# Reshaping a minibinder against a GrpB family protein

The starting design is a 75-residue minibinder with three helices. It lays its third helix across a GrpB family protein from Pseudomonadota, while the other two touch neighbouring surfaces. All structures here, and every gain, loss or lack of change, are computed estimates rather than measurements.

Target sequence: MALTSKICAYENHWPAAFSAERARIVQGFGDELMAVHHVGSTAVPGLAAKPEIDLLLVVVEHRDEAARNAFMATLGYVRGSNLSPGHHFYRRDVEGVRTHKVHVCICGHEQIGRMLVFRDLLRQDSDLRQQYQDLKLALEADNRGGIGEYLAQKAPFIDAVMARQG

Starting binder sequence: MRSRRRRRLLRRIDREAERWRDLYRDRMGPFESEEDEESFYQFARSFLRGKLEVDPDADPAALLSNELLFLLAFD

Computed backbone of the complex, before any changes:
Amino acid sequence: MALTSKICAYENHWPAAFSAERARIVQGFGDELMAVHHVGSTAVPGLAAKPEIDLLLVVVEHRDEAARNAFMATLGYVRGSNLSPGHHFYRRDVEGVRTHKVHVCICGHEQIGRMLVFRDLLRQDSDLRQQYQDLKLALEADNRGGIGEYLAQKAPFIDAVMARQG
Amino acid sequence: MRSRRRRRLLRRIDREAERWRDLYRDRMGPFESEEDEESFYQFARSFLRGKLEVDPDADPAALLSNELLFLLAFD
């Protein structure tokens, strides 16, 4: 059974859902935790998105990973691939449906800037937000394209937007 | 000299794209079809070529992981 969510209209409760999960997660971190950000499409009011809350935690260092993995498991998270040095990933599913994704990035990791800048551009520029929404909905509607075509079309859009910010 | 370094780079790209296709299949799978699996593989190869032409010393595994996690966050 696929765990895939469908893109839905923006839901006003997503900021509160982020805040509630932030409160649970931070209990497993000490003074290494520098910041917690709401990122991803659910962090952009007015943007249709899969209803999967993305949290970005910024840490000065990755500490006892076994203890952190065990703590996150008590909250329902499974450690995902952490093959990128400095960017660790956890996912949470409830009754077979993805609900949350947690990114733990070491301070200075390039993903931090990428996620925050793209989020902020979508927050600030309604024309860009509409263009991105239309792209995502068109790609989802084309079920024959598969995941590869979806990624191949989304990435260039984002790259073009981010290049203008440099 | 570029010819030998370039051939090594292309082989690295191929290996990493294959590894990511296999990981995606195991963790996110299955793919909708063999054609979808091939499209995912070709995306990974194309992405890595674009990045490694700019910075040949970058780590392909890190580049792919970062890109996939970023794209999935903005679903």
């Amino acid at each position: 059974m696929a765990l895939t969510s469908k893109i839905c209209a923006y839901e006003n409760h997503w900021p509160a859902a982020f805040s509630a999960e932030r409160a649970r997660i931070v209990q497993g971190f000490g003074d290494e935790l520098m910041a917690v950000h709401h990122v991803g499409s659910t962090a952009v009011p007015g943007l249709a998105a899969k209803p999967e809350i993305d949290l970005l935690l910024v840490v000065v260092e990755h500490r006892d990973e076994a203890a952190r993995n065990a703590f996150m498991a008590t909250l329902g998270y499974v450690r995902g691939s952490n093959l990128s040095p400095g960017h660790h990933f956890y996912r949470r599913d409830v009754e077979g449906v993805r609900t949350h994704k947690v990114h733990v990035c070491i301070c200075g990791h390039e993903q931090i800037g990428r996620m925050l800048v793209f989020r902020d551009l979508l927050r600030q520029d309604s024309d860009l937000r509409q263009q991105y929404q239309d792209l995502k909905l068109a790609l989802e509607a084309d079920n024959r394209g598969g995941i590869g075509e979806y990624l191949a079309q989304k990435a260039p859009f984002i790259d073009a937007v981010m290049a203008r910010q440099g | 000299m570029r010819s030998r370094r370039r051939r090594r780079l292309l082989r690295r790209i191929d290996r990493e794209a294959e590894r990511w296709r296999d990981l995606y299949r195991d963790r996110m799978g299955p793919f909708e079809s063999e054609e979808d699996e091939e499209s995912f593989y070709q995306f990974a190869r194309s992405f890595l070529r674009g990045k490694l032409e700019v910075d040949p010393d970058a780590d392909p595994a890190a580049l792919l992981s970062n890109e996939l996690l970023f794209l999935l966050a903005f679903d």

On helix 3, the binder's Phe70 and Phe74 sit against target Met115 and Phe118. Just beyond, binder Asp75 forms salt bridges with target Lys50 and Lys154. On helix 2, binder Phe40 and Phe43 cover target Leu151, while helix 1 reaches target Ser81, Leu83 and Ile147.

Each step applies one or more swaps to the current lead, the best design so far. Swaps always refer to binder residues.

## Step 1: Phe74Leu

Problem: What happens when leucine replaces the aromatic ring at the end of helix 3?

Solution: The swap is predicted to be tolerated, and the starting design stays the lead. Phe74 touches target Gly40, Met115, Phe118, Arg119, Leu122 and Tyr132, whereas leucine keeps only Phe118. New contacts elsewhere may offset the lost packing.

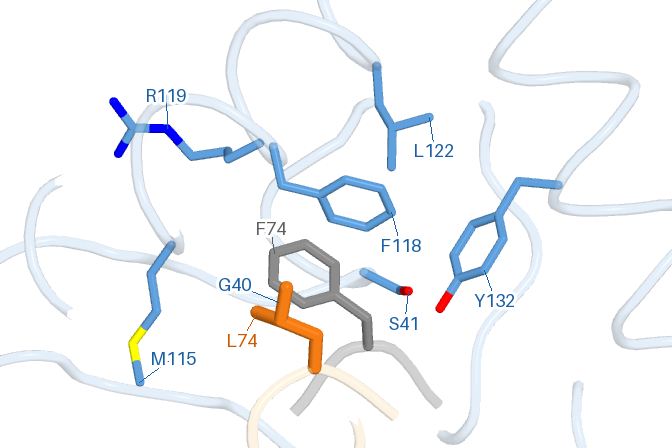
Phe74Leu, with the old side chain gray, the new one orange and target residues, including Phe118 and Tyr132, blue. Here and below, any dashes link polar atoms that lie close in one sampled model; the text counts only contacts that most of the models share.

## Step 2: Arg27Tyr/Met28Glu

Problem: How does helix 1 fare with tyrosine and glutamate side by side?

Solution: This design is predicted to bind better and becomes the current lead. Arg27 rests on target Ser81, but Tyr27 spreads its ring against target Leu83, Phe89, Lys101 and His103. Met28 has no consistent partner, while Glu28 pairs with target Lys50 and Lys101. Either swap could account for the gain.

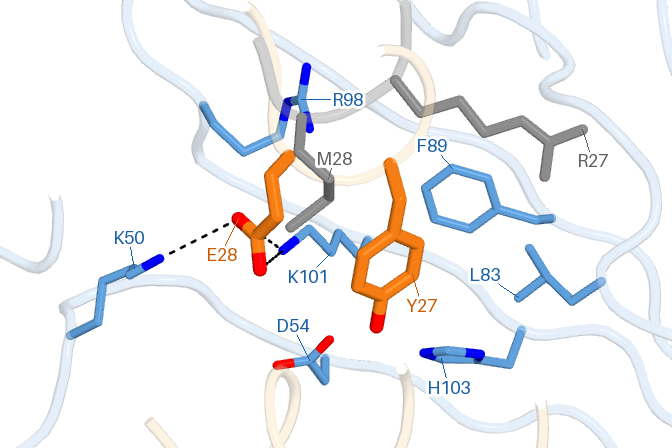
Arg27Tyr/Met28Glu near target Lys50, Phe89, Lys101 and His103, with the old binder overlaid on the new pose.

## Step 3: Phe70Leu/Ala73Leu

Problem: What comes of putting two more leucines on helix 3?

Solution: The pair is predicted to strengthen binding, and both carry forward. Leu70 keeps the ring's contacts with target Arg114, Phe118 and Ile158, trading Met115 for Met162. Ala73 offers a backbone hydrogen bond to target Ser41, whereas Leu73 nestles against target Val39, Gly40, Asp54 and Met115. Hydrophobic bulk may now be better distributed, though neither swap is tested alone.

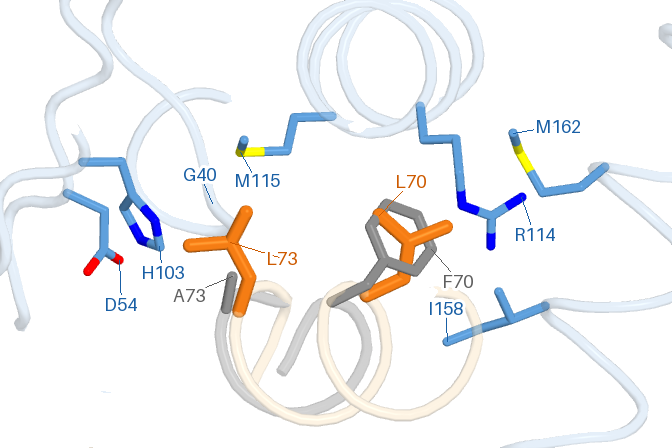
Phe70Leu/Ala73Leu among target Gly40, Asp54, Arg114, Met115 and Met162.

## Step 4: Glu28Tyr/Asp36Lys

Problem: What if an acid on helix 1 becomes tyrosine and one on helix 2 becomes lysine?

Solution: The result is predicted to bind far worse and is dropped. Tyr28 touches target Thr4 in place of the salt bridge to target Lys101. Asp36 hydrogen-bonds to the backbone of target Ile147, but Lys36 only grazes that region. A lysine side chain cannot accept a hydrogen bond as aspartate does, which may contribute to the combined loss.

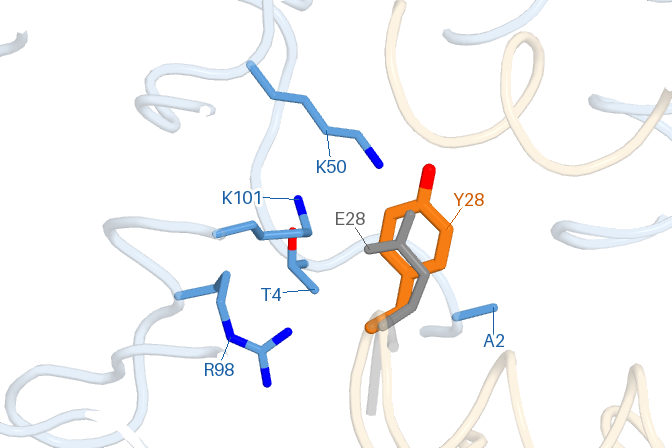
Glu28Tyr beside target Thr4, Lys50 and Lys101.

## Step 5: Leu73His

Problem: How does histidine compare with leucine near the end of helix 3?

Solution: It scores below the current lead, so Leu73 stays. His73 touches the same target residues, Val39, Gly40, Asp54 and Met115, and adds a hydrogen bond to the Gly40 backbone. Burying a polar ring may cost more than that bond returns. Binder Asn66 also loses its hydrogen bond to target Gln111.

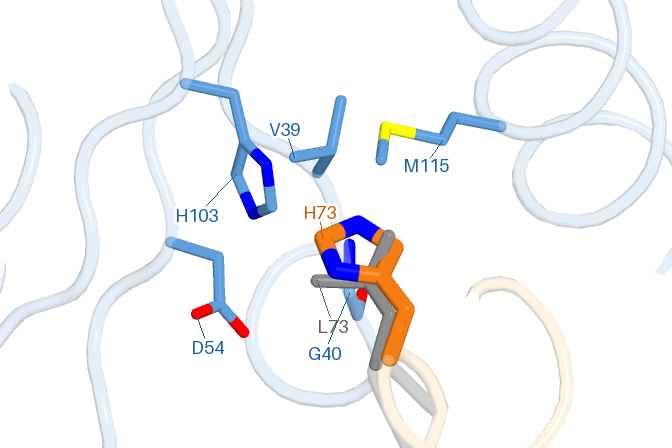
Leu73His with target Val39, Gly40, Asp54 and Met115.

## Step 6: Phe43Leu/Leu73Tyr

Problem: What follows from removing a ring on helix 2 and adding one on helix 3?

Solution: The combination is predicted to be strongly damaging, and neither swap is kept. Leu43 loses the ring's contact with target Leu151. Tyr73 leaves target Val39, Gly40 and Asp54 for His87, His103 and Gln111. That shift suggests tyrosine is too large for leucine's spot, although either swap could drive the decline.

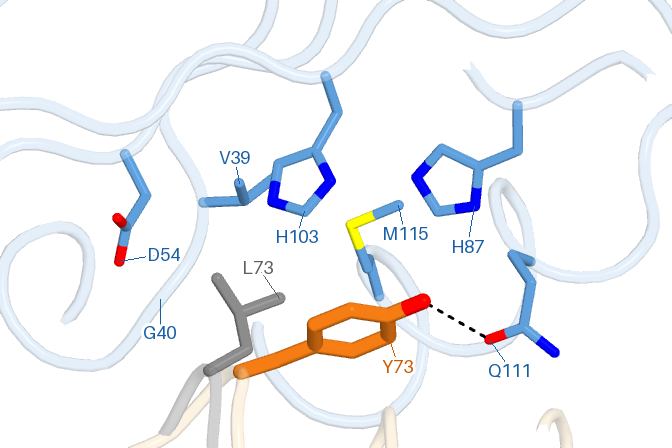
Leu73Tyr with target Val39, Gly40, His87, His103 and Gln111.

## Step 7: Ser65Ala

Problem: Does removing this hydroxyl on helix 3 make a difference?

Solution: Predicted binding is essentially unchanged, and the lead keeps serine. Ser65 only brushes target Leu83, Ser84 and Gln111. Alanine settles against target Gln111 and hydrogen-bonds to it through its own backbone, with no evident benefit.

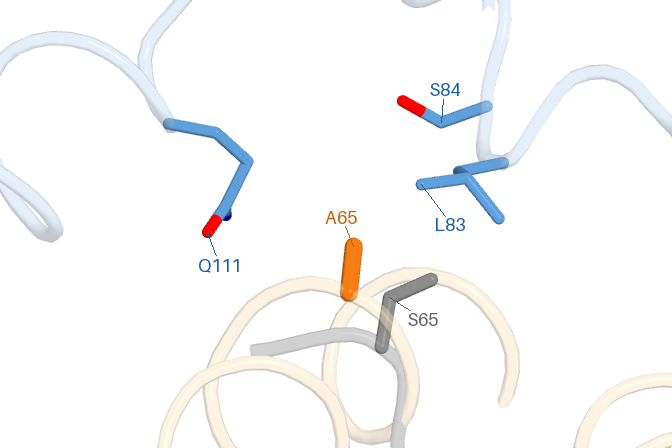
Ser65Ala near target Leu83, Ser84 and Gln111.

## Step 8: Glu28Asn/Leu70Phe

Problem: How does asparagine on helix 1 combine with the original ring at position 70?

Solution: Together they are predicted to weaken binding, so the lead stands. The shorter, neutral Asn28 gives up the salt bridge to target Lys101. Phe70 meets the same target residues as leucine, but binder Leu69 and Leu71 lose some packing. The ring may crowd its neighbours, though its effect is not isolated.

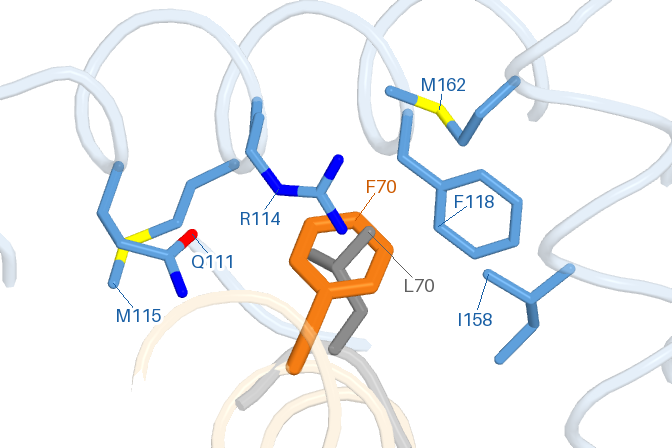
Leu70Phe with target Arg114, Phe118, Ile158 and Met162.

## Step 9: Ser39His/Leu68Arg

Problem: What do histidine on helix 2 and arginine on helix 3 bring?

Solution: This variant scores far below the current lead and is set aside. Ser39 hydrogen-bonds to the backbone of target Gly148, while the bulkier histidine hardly reaches the target. Arg68 replaces a faint touch on target Leu151 with a salt bridge to target Asp159, but binder Asn66 and Leu69 lose contacts. Those losses plausibly outweigh the new charge pair.

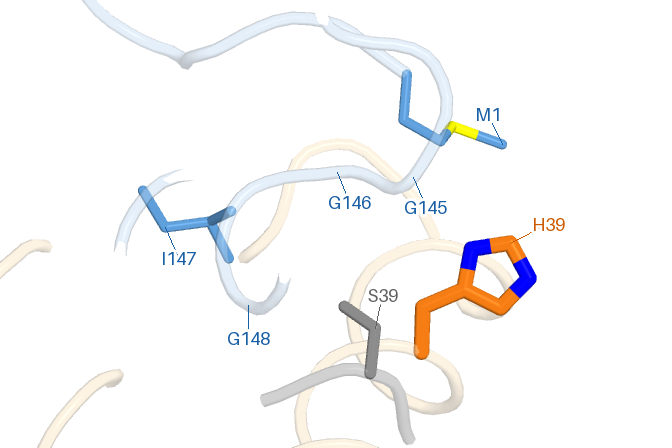
Ser39His near target Met1, Gly145, Ile147 and Gly148.

## Step 10: Leu69Thr

Problem: How does a smaller, polar side chain do at this helix 3 position?

Solution: Threonine is predicted to be advantageous and joins the lead. Leu69 lies against target His87, Gln111 and Met115. Thr69 instead touches target Leu83 and hydrogen-bonds to target Gln111, while binder Trp20 also reaches that leucine. Having both a methyl and a hydroxyl may suit this partly polar surface, even though binder Asn66 and Leu70 give up some contacts.

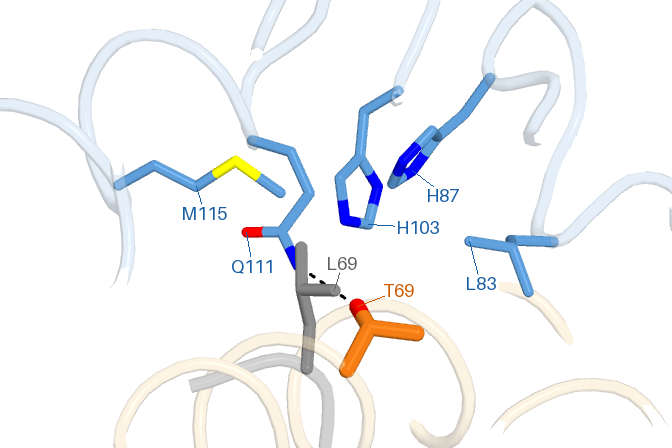
Leu69Thr among target Leu83, His87, Gln111 and Met115.

## Step 11: Glu28Lys

Problem: What does reversing this charge on helix 1 do?

Solution: The reversal is predicted to be tolerated, with Glu28 remaining in the lead. Glutamate pairs with target Lys101 but sits near the acidic target Glu52. Lysine loses that pairing and faces like charges in target Lys50 and Lys101. These contacts do not explain the tie, which suggests the salt bridge is dispensable.

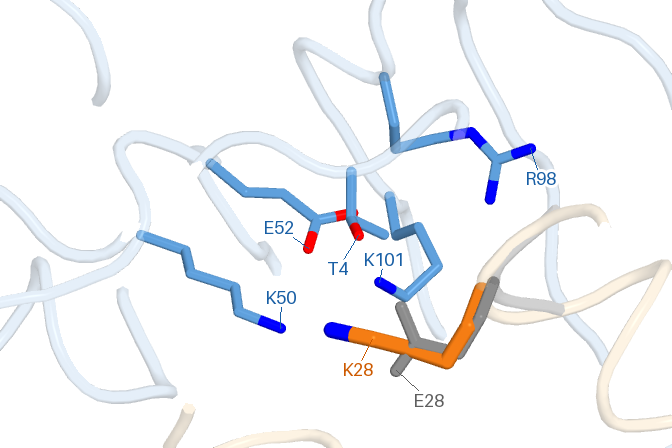
Glu28Lys near target Lys50, Glu52 and Lys101.

## Step 12: Leu23Ile/Asp26Glu

Problem: How does helix 1 respond to two conservative swaps?

Solution: The design scores level with the current lead and does not replace it. Ile23 largely slips off target Leu83. Glu26 loses aspartate's salt bridge to target Arg91 but still lies against that residue and hydrogen-bonds to target Ser81, which may be enough.

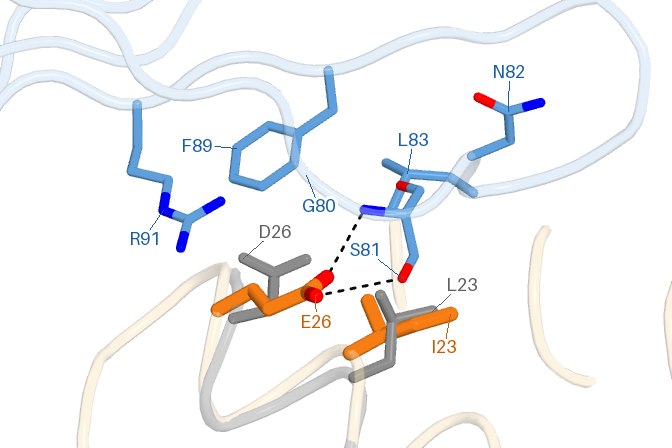
Leu23Ile/Asp26Glu beside target Ser81, Leu83 and Arg91.

## Step 13: Phe40Ala/Lys51Arg

Problem: What if helix 2 has a ring trimmed away and one basic residue exchanged for another?

Solution: The variant is predicted to bind worse and is not kept. Ala40 cannot reach target Leu151 as the ring does, while Arg51 preserves lysine's salt bridge to target Asp159. Lost hydrophobic packing is a plausible cause, but the paired swaps leave that unproven.

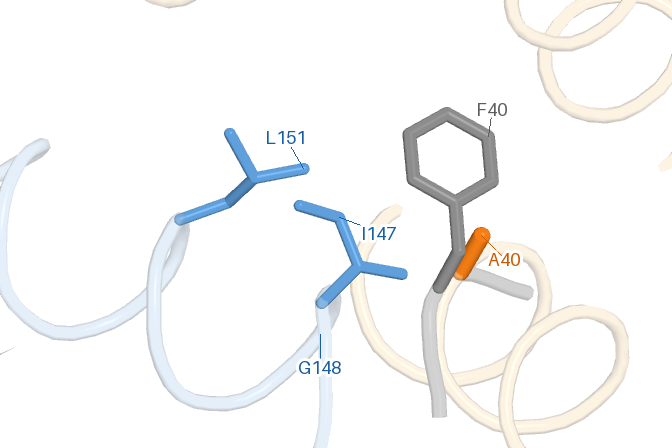
Phe40Ala with target Ile147, Gly148 and Leu151.

## Step 14: Arg19Leu/Asn66Asp

Problem: What is the effect of removing a positive charge on helix 1 and adding a negative one on helix 3?

Solution: The predicted effect is neutral, leaving the lead as it is. Neither residue at position 19 holds a steady target contact. Asp66 trades asparagine's hydrogen bond with target Glu110 for one with target Ser84. Its backbone still bonds to target Gln111 and Arg114, which may explain why so little changes.

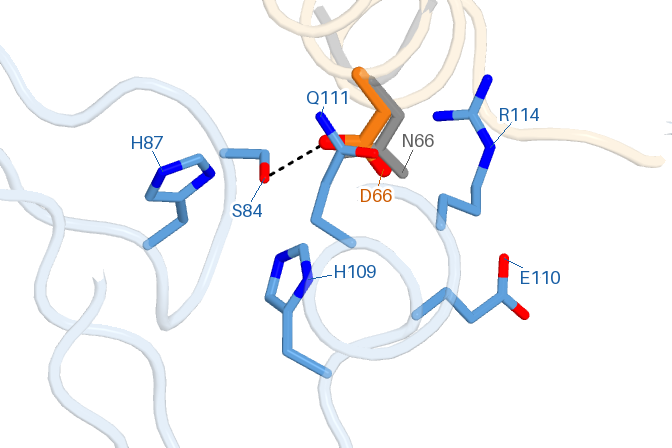
Asn66Asp among target Ser84, Glu110, Gln111 and Arg114.

## Step 15: Asp26His/Pro30Ile

Problem: How do histidine on helix 1 and isoleucine in the following loop fare?

Solution: They are predicted to weaken binding greatly, and both are discarded. Asp26 hydrogen-bonds to target Ser81 and pairs with target Arg91, whereas His26 finds no lasting partner. Position 30 shifts from target Leu3 to Ile147, and binder Tyr27 comes off target Leu83 and Phe89. The whole segment appears to move, and either swap could be responsible.

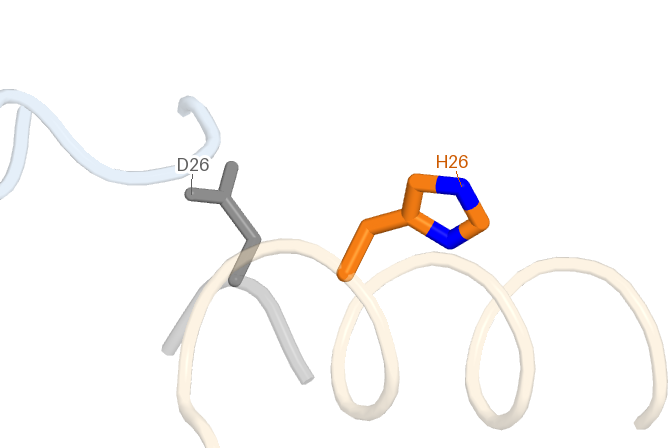
Asp26His, with the old binder overlaid on the new pose and no target residue near enough to draw.

## The final design

The best design is the lead from step 10, carrying Arg27Tyr/Met28Glu/Leu69Thr/Phe70Leu/Ala73Leu. It is predicted to bind far better than the start, and its interface is modelled with confidence.

Final binder sequence: MRSRRRRRLLRRIDREAERWRDLYRDYEGPFESEEDEESFYQFARSFLRGKLEVDPDADPAALLSNELTLLLLFD

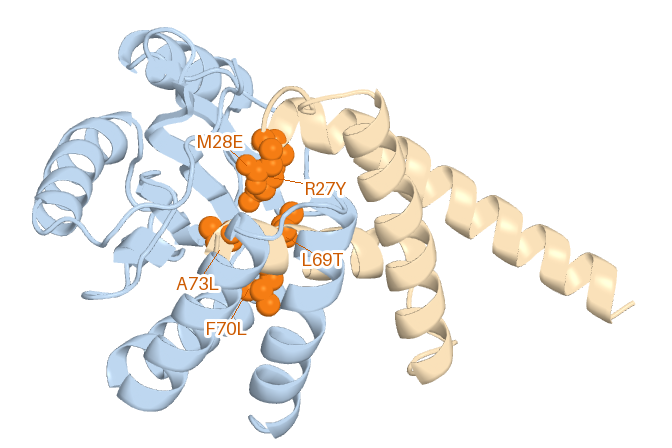
The final complex, with the target pale blue, the binder pale orange and side chains that differ from the start as orange spheres.

## What this target wants from a binder

On helix 3, the predictions favor medium-sized hydrophobic side chains: binder Leu70 and Leu73 around target Met115, and binder Leu71 against target Leu151. Position 74 accepts phenylalanine or leucine beside target Phe118. At position 69, between target Leu83 and Gln111, threonine scores above leucine, the only gain traced to a single swap. Binder Asp75 pairs with target Lys50 and Lys154, though no alternative is tested.

On helix 1, the favored designs have an acid at position 26 facing target Ser81 and Arg91, and tyrosine at 27 against target Phe89 and His103. Position 28 accepts either charge. On helix 2, they keep the short, polar Asp36 and Ser39 bonded to the target backbone at Ile147 and Gly148, with the binder's Phe40 and Phe43 rings over target Leu151.

The predictions argue against histidine at position 73. With less certainty, because the swaps come in pairs, they also disfavor tyrosine at 73, smaller side chains at 40 or 43, and replacements that break the hydrogen bonds at 26, 36 or 39.